Target, a plasmid stabilization system protein from Planctomycetia: MGLQLRILPRAEHDAQAINDYLYQRTAEGAQRWWLAFEAAVALAAELPQACGLAPEGEATPFEVRQFLFKTRRGRTYRGLFVTVGDELRVLRVRGPGQPPLSEDELA

Starting binder, an antibody Fv: VH: QVQLKESGPGLVQPSQTLSLTCTVSGFSLTILSVNWVRQATGRGLEWMGGVFYDGELSYNSALKSRLTITRDTSKSQVFLKMHSLQSEDTATYYCARPLRLLRDSRWILAAWGQGTTVTVSS VL: DIQMTQSPASLSASLGETVTIECRASEDIDGKLAWYQQKPGKSPQLLIYNAKVLNTGVPSRFSGSGSGTQYSLKINSLQSEDVASYFCQHSYSTPSTFGGGTKLELK

The two are predicted to dock like this:
Amino acid sequence: MGLQLRILPRAEHDAQAINDYLYQRTAEGAQRWWLAFEAAVALAAELPQACGLAPEGEATPFEVRQFLFKTRRGRTYRGLFVTVGDELRVLRVRGPGQPPLSEDELA
Amino acid sequence: QVQLKESGPGLVQPSQTLSLTCTVSGFSLTILSVNWVRQATGRGLEWMGGVFYDGELSYNSALKSRLTITRDTSKSQVFLKMHSLQSEDTATYYCARPLRLLRDSRWILAAWGQGTTVTVSS
Amino acid sequence: DIQMTQSPASLSASLGETVTIECRASEDIDGKLAWYQQKPGKSPQLLIYNAKVLNTGVPSRFSGSGSGTQYSLKINSLQSEDVASYFCQHSYSTPSTFGGGTKLELK
């Protein structure tokens, strides 16, 4: 049922950049962000079809889904993923208000 | 909160095989990496090996010939087996998880079990 | 394998003093250095990672510095709860290795 998670290099870089930004505000906020991210990606790997379609998929020939997560303060983040065989591949992690990515930015 | 707990025999004889279990609670092993580290009394820490969340194994080359790490994700357990024990294998054995589920932080060990002491005595 | 050399092996200091512990890597580790505190009878606890980033909950009197092959842990205004052994570790490559430790005691 659950898929094997793979966080791809661009997504790792995105997550680190978001966390570095949040850490400049507070270490506790950055830690809460990591916990929320990890919980959300775990749930997506268990139930990928419960995750909605990402708007980025409209510009691509393949289905792109997203998992949403937020900290207690209501800022919503998105993890963009595809499923390939028995793998869930996280392509990118997006901050609040960031515009949809082009196909080049997904690969 | 992620918690890790080591279990296994406290006393083993030379040449026997050590079998240790790390039981993890709070998160799934499908998104959690686990490392094994040991510490002989009064000495430094030695990274032994680990299993990344995707199942990729890594071993310290000094131990690789006699060390096997496996896991059972449905039981939330990671196993360490080490053959051909000698007295210098007497140590406290820890399992620990990395700071994050990112590849470049997989050896930064943020949460440690309490450790289990193994004595190899003839 | 990258060898980590820690100095001093032990030191004694008074409450309120500033102490520095050194760690040298046998080759450039690109800032991939962590510091751990181990109180007697307890497991190690992560203090600092990536040379200078404080782990969540670590008091600000702890700081890390360095680059390349040379790194330091500084404790400002030593407190009684800081009595422990301290270990550095590179997180640069396999095998990850630890320094030999520094035992810190109060005078």

Binder residues carry H: or L: for the heavy or light chain, numbered sequentially along each. Unprefixed residues belong to the target. All structures and outcomes here are computed, not measured, and real binding may differ.

The site spans a strand and neighbouring helices. On the strand, H:Ile31 and H:Tyr53 meet Leu5, H:Asp54 pairs with Arg6, and H:Tyr53 and H:Leu101 reach Ile7. CDR-H3 also lies against the helical residues Glu12, Trp34 and Glu38, while CDR-L2 meets Tyr23. Each step modifies the current lead, the best design so far.

## Step 1: H:Leu102

True or false: H:L102Y would outperform the current lead.

Prediction: False, it would fall far short.

In CDR-H3, H:Leu102 packs against Glu12 and Trp34. With tyrosine, the complex cannot be modelled reliably. A long, rigid ring may not fit where the smaller leucine does.

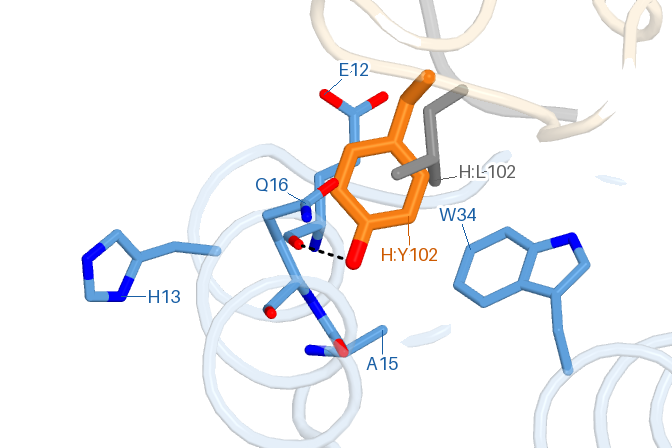
H:L102Y near target Glu12, Gln16 and Trp34, with the old side chain gray, the new one orange and the target blue. Throughout, dashed lines are the polar contacts of just the one model drawn; some don't hold up in repeat predictions, and the text doesn't count them.

## Step 2: H:Phe27

Is H:F27Y best filed under stronger binder, weaker binder or no change?

Prediction: No change.

H:Phe27 in CDR-H1 only grazes Glu38, whereas tyrosine hydrogen bonds to it. The new bond may simply repay the cost of displacing water. The lead keeps phenylalanine.

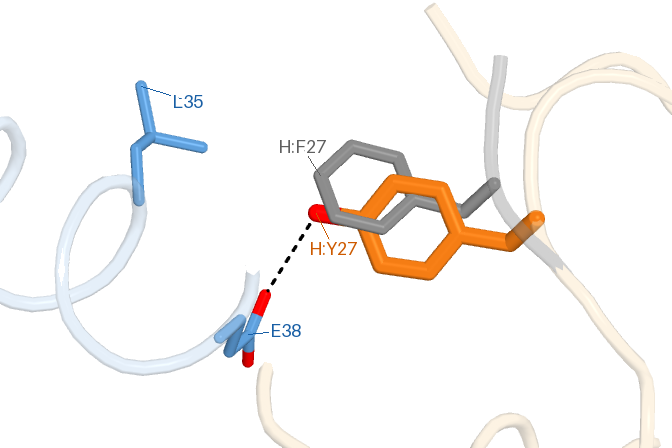
H:F27Y beside target Leu35 and Glu38.

## Step 3: H:Ile31 and H:Tyr53

Is H:I31V/H:Y53F a stronger or weaker binder than the current lead?

Prediction: Much weaker.

H:Ile31 in CDR-H1 rests on Leu5 and Ala42. H:Tyr53 in CDR-H2 covers Leu5 and hydrogen bonds to the Ile7 backbone. The changes remove a methyl and a hydroxyl, respectively, and leave the binding arrangement uncertain. Neither can be blamed alone.

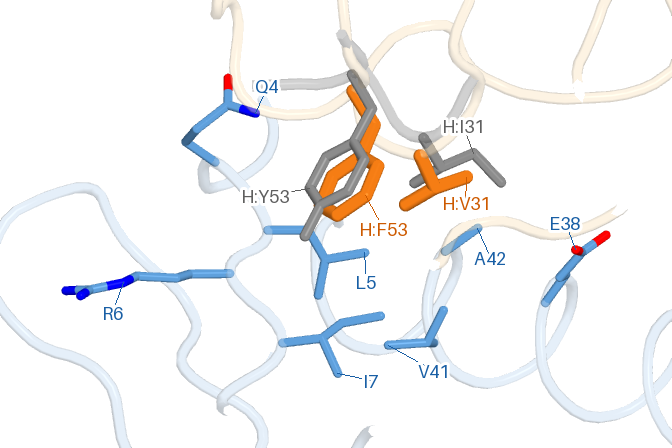
H:I31V/H:Y53F with target Leu5, Ile7 and Ala42.

## Step 4: H:Arg100

Does H:R100G damage the interface?

Prediction: Yes, binding likely suffers.

H:Arg100 in CDR-H3 lies against Trp34, whose indole ring suits a flat, charged guanidinium group. Glycine yields no dependable structure, perhaps because it removes that cover and loosens the loop.

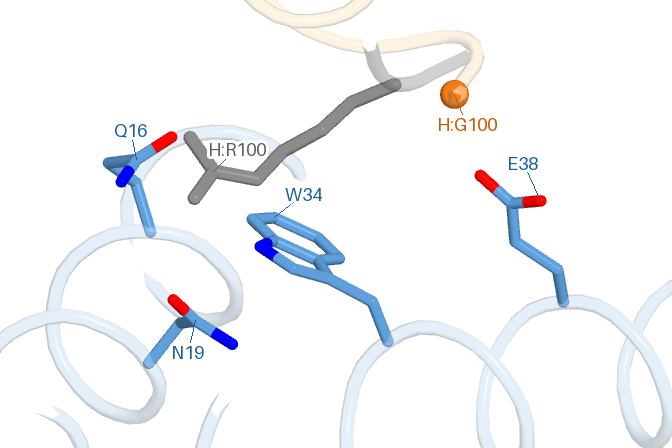
H:R100G near target Trp34 and Glu38.

## Step 5: H:Arg100

How would you characterise the outcome of H:R100A?

Prediction: Severely impaired binding.

Alanine is less flexible than glycine, yet it too leaves the placement unresolved. That suggests the missing side chain matters, since a methyl can hardly replace arginine on Trp34.

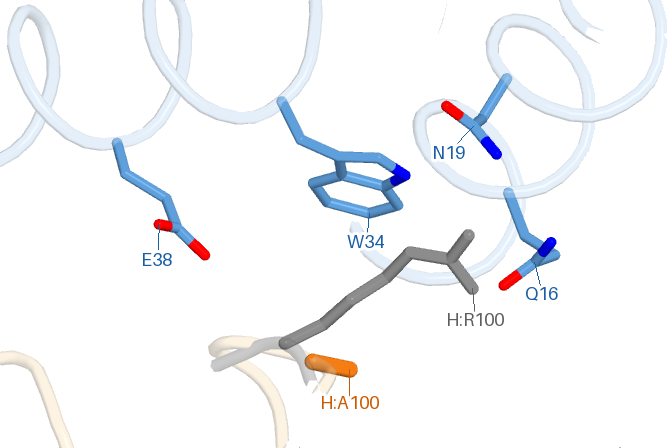
H:R100A laid onto the earlier design's pose, near target Trp34 and Glu38.

## Step 6: H:Tyr53

Does H:Y53H improve, impair or maintain binding?

Prediction: Likely impairs.

Histidine still packs on Leu5, but its hydrogen bond goes to the backbone of Leu5 instead of Ile7. Elsewhere, H:Arg103 gains packing with Glu12. The smaller, more polar ring may be a poorer partner for the nonpolar Leu5.

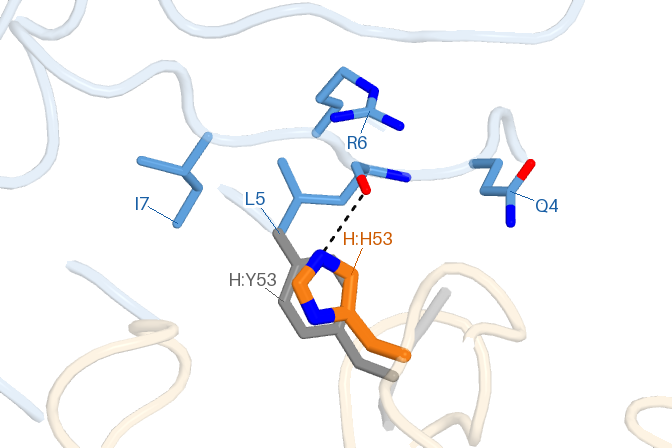
H:Y53H along target Gln4, Leu5, Arg6 and Ile7.

## Step 7: H:Leu101 and L:Leu54

True or false: H:L101Y/L:L54K would beat the current lead.

Prediction: False, it would do far worse.

H:Leu101 in CDR-H3 packs on Ile7 and Glu38, and its backbone hydrogen bonds to Glu38. The backbone of L:Leu54 in CDR-L2 bonds to Tyr23. The variant has no trustworthy fit. A buried hydroxyl or the new charge could be responsible, but the two are not separated.

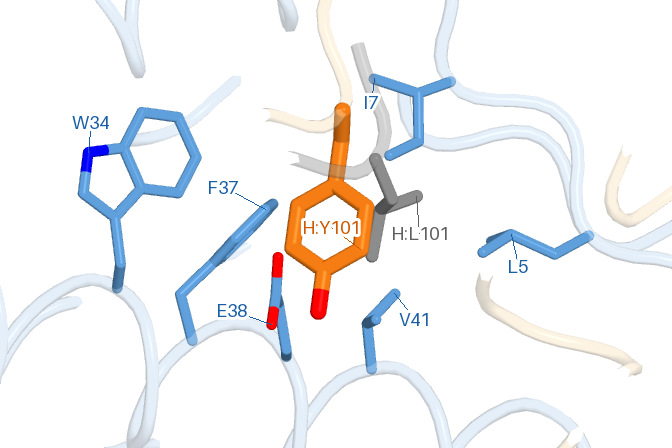
H:L101Y laid onto the earlier design's pose, among target Ile7, Trp34, Phe37 and Glu38.

## Step 8: H:Ile31 and H:Leu101

Which bin suits H:I31V/H:L101F: stronger, weaker or no change?

Prediction: No change.

H:Val31 keeps Leu5 and Ala42. H:Phe101 retains Ile7 and Glu38 and adds Leu5, but loses the backbone bond. H:Arg97 gains a salt bridge to Glu38. These nonpolar replacements are tolerated together, which hints that the lost hydroxyl mattered in step 3. Neither is adopted.

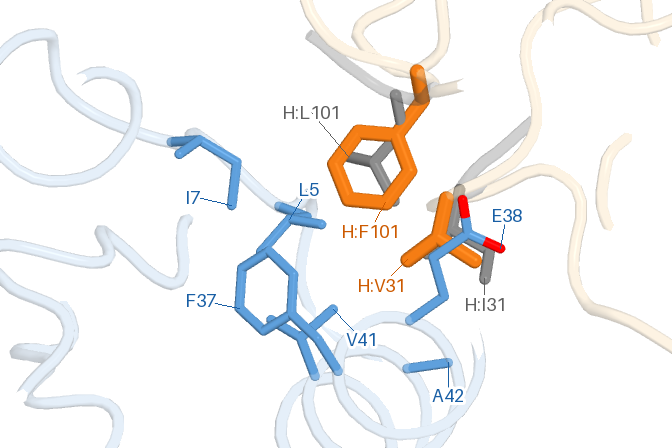
H:I31V/H:L101F with target Leu5, Ile7, Glu38 and Ala42.

## Step 9: L:Ser93

Does L:S93K bind more strongly or more weakly than the current lead?

Prediction: Neither, it is about on par.

Neither serine nor lysine makes a lasting target contact from this CDR-L3 position. The bridge from H:Arg97 to Glu38 appears again, without evident benefit. Serine stays.

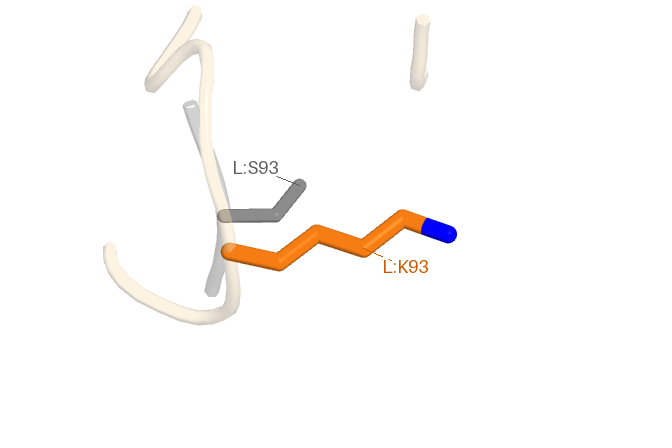
L:S93K, with no target residue close enough to be drawn.

## Step 10: H:Arg103

Would H:R103V harm the interface?

Prediction: Yes, binding likely suffers badly.

H:Arg103 in CDR-H3 hydrogen bonds to Glu12 through its backbone. Valine could in principle do the same, yet no reliable complex emerges. Its branching may distort the loop, or the positive charge may be needed where H:Asp104 approaches the similarly negative Glu12.

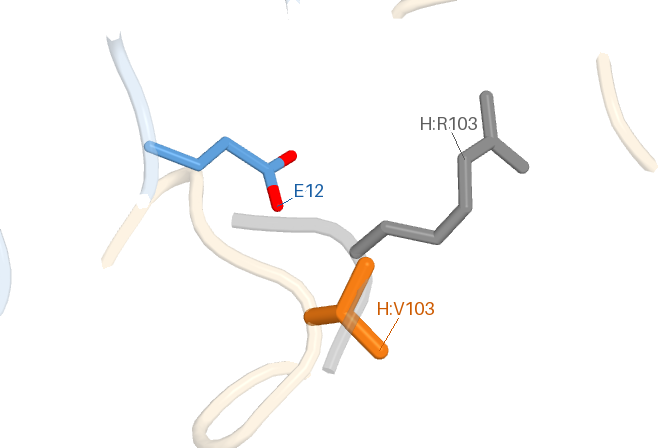
H:R103V beside target Glu12.

## Step 11: H:Asp54

What is the binding outcome of H:D54L?

Prediction: Impaired binding.

H:Asp54 in CDR-H2 forms a salt bridge with Arg6. Leucine has no charge to offer that arginine, which may explain why the variant's position on the target becomes doubtful.

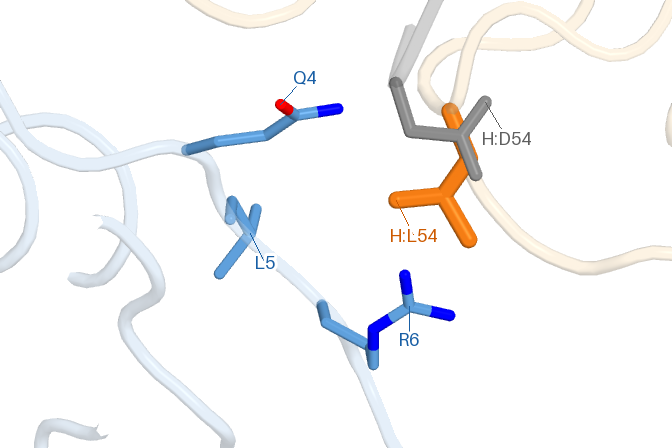
H:D54L near target Gln4, Leu5 and Arg6.

## Step 12: H:Arg100

Would you expect H:R100Y to improve, impair or maintain binding?

Prediction: Likely impairs.

Tyrosine could conceivably stack on Trp34 in place of arginine, but the model settles on no clear arrangement. An aromatic ring is apparently not sufficient here, and its size or angle may matter.

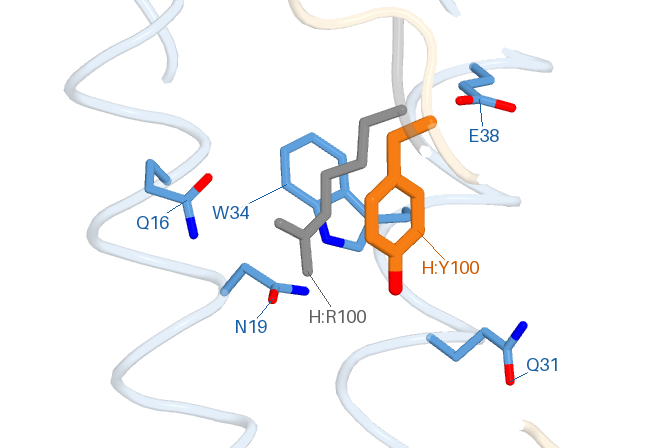
H:R100Y near target Gln31, Trp34 and Glu38.

## Step 13: H:Tyr53

True or false: H:Y53M would outdo the current lead.

Prediction: False, the two would tie.

Methionine keeps the Leu5 packing without the bond to Ile7, and H:Leu101 also loses Ile7. Meanwhile H:Thr30 packs on Gln4 and forms a backbone-to-backbone bond with Leu5, and L:Thr56 bonds to Gln31. Tyrosine's hydrogen bond thus seems replaceable when other contacts compensate. The starting design remains the lead.

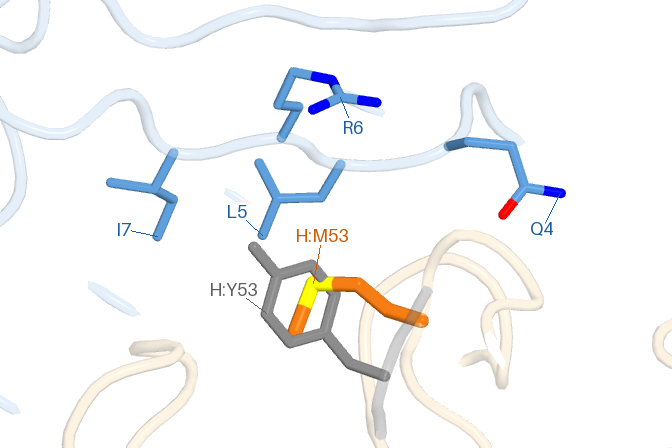
H:Y53M along target Gln4, Leu5, Arg6 and Ile7.

## Step 14: H:Thr30 and H:Arg100

Where does H:T30R/H:R100H belong: stronger binder, weaker binder or no change?

Prediction: Much stronger binder.

H:Thr30 in CDR-H1 only brushes Gln4 and Leu5. The longer arginine reaches the target's N-terminal loop and hydrogen bonds to the Gly2 and Leu3 backbone, whose carbonyls suit its donor groups. H:His100 preserves the packing on Trp34.

Nearby, H:Leu101 gains Trp34 and Phe37, and H:Ile31 trades Leu5 for Glu38. The new anchor and the closer seating of CDR-H3 could both contribute, but neither change is tested alone. Both enter the lead.

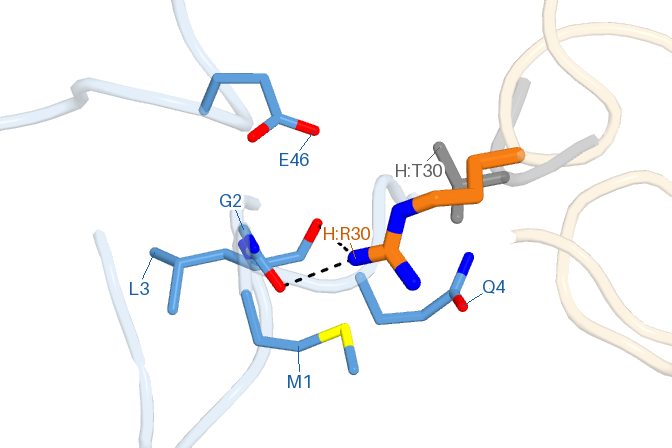
H:T30R near target Gly2, Leu3 and Gln4.

## Step 15: H:Ser105

Is H:S105F stronger or weaker than the current lead?

Prediction: Weaker.

H:Ser105 in CDR-H3 has no steady partner on the target. Phenylalanine reaches Gln16, but H:Leu101 loses Trp34. Bulk at the edge may shift the loop, exchanging central nonpolar packing for a less useful contact.

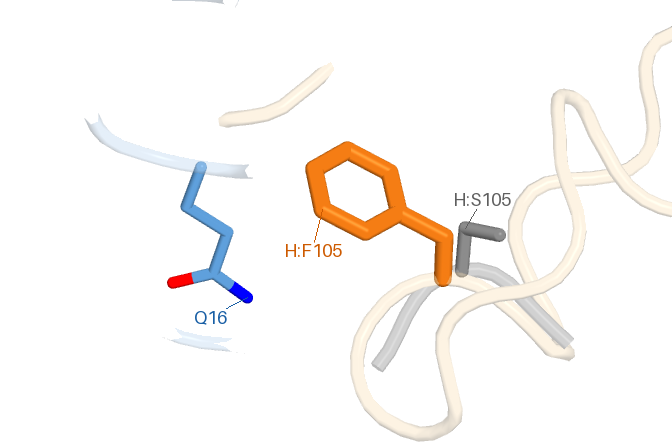
H:S105F beside target Gln16.

## Step 16: H:His100

Does H:H100T hurt the interface?

Prediction: Yes, binding likely suffers greatly.

Threonine still touches Trp34, but H:Leu101 loses both Trp34 and Phe37. Gains elsewhere do not make up for it: H:Phe27 packs on Glu38, H:Ile31 returns to Leu5, and H:Arg97 bridges to Glu38. Histidine's compact, flat ring may help seat its neighbour in a way that branched threonine cannot.

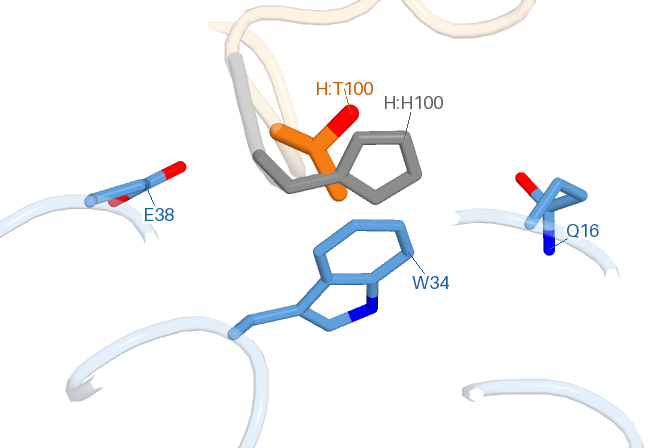
H:H100T near target Gln16, Trp34 and Glu38.

## Step 17: L:Val53

How would you describe the outcome of L:V53T?

Prediction: Improved binding.

In CDR-L2, valine and threonine both pack on Tyr23, so the contacts do not explain the gain. Threonine has a similar shape, and its hydroxyl may suit a partly exposed position. The change joins the lead.

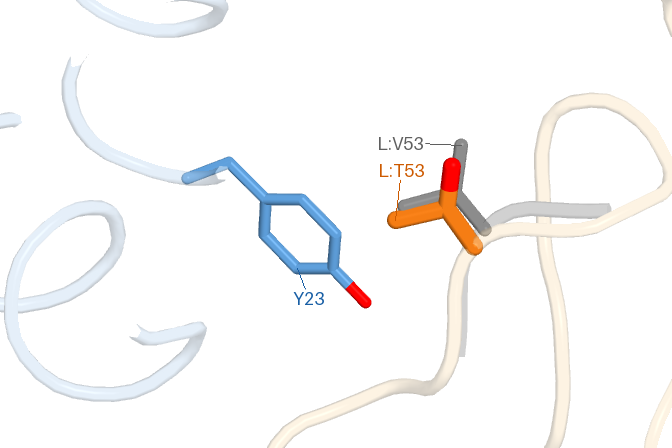
L:V53T against target Tyr23.

## Step 18: H:Leu99

Is H:L99P likely to improve, impair or maintain binding?

Prediction: Likely improves.

H:Leu99 in CDR-H3 makes no persistent target contact, and proline only skims Gln31 and Glu38. Further along, H:Leu102 gains Ala15 and gives up Ile7. Proline restricts the backbone and may hold the loop in a favourable shape. It is carried forward.

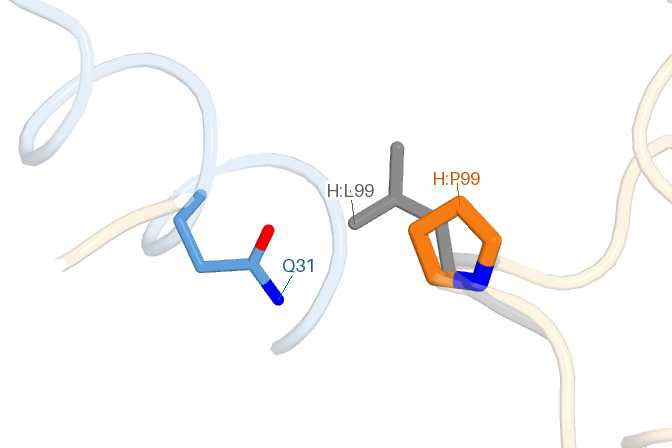
H:L99P near target Gln31.

## The resulting design

The best design combines H:T30R/H:L99P/H:R100H/L:V53T. It is predicted to bind far better than the start, with a confidently modelled interface.

Its sequence: VH: QVQLKESGPGLVQPSQTLSLTCTVSGFSLRILSVNWVRQATGRGLEWMGGVFYDGELSYNSALKSRLTITRDTSKSQVFLKMHSLQSEDTATYYCARPPHLLRDSRWILAAWGQGTTVTVSS VL: DIQMTQSPASLSASLGETVTIECRASEDIDGKLAWYQQKPGKSPQLLIYNAKTLNTGVPSRFSGSGSGTQYSLKINSLQSEDVASYFCQHSYSTPSTFGGGTKLELK

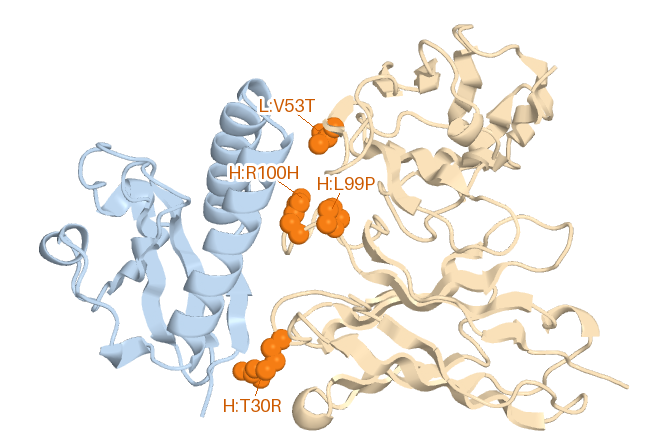
The whole final complex, with the target pale blue, the binder pale orange and side chains that differ from the start as orange spheres.

## What this target wants

The predictions favor a CDR-H3 closely fitted around Trp34. H:His100 lies on that ring, H:Leu101 packs among Ile7, Trp34, Phe37 and Glu38, and H:Leu102 spans Glu12, Ala15, Gln16 and Trp34. This calls for a compact, flat side chain at H:100 and nonpolar ones at H:101 and H:102, with proline before them and H:Arg103 after.

Around that core, they favor arginine at H:30, paired with H:His100, to reach the backbone of Gly2 and Leu3. H:31 suits a branched nonpolar residue, H:53 tyrosine or methionine against Leu5, and L:53 threonine against Tyr23, beside the backbone bond from L:Leu54. Aspartate is preferred to leucine at H:54, although its bridge to Arg6 is not among the final contacts.

They disfavor glycine, alanine, threonine or tyrosine at H:100, tyrosine at H:102, valine at H:103, phenylalanine at H:105 and histidine at H:53. Extra polar contacts to Glu38 bring no predicted gain, and new contacts at the edge are a poor trade when H:Leu101 loses its hold on Trp34.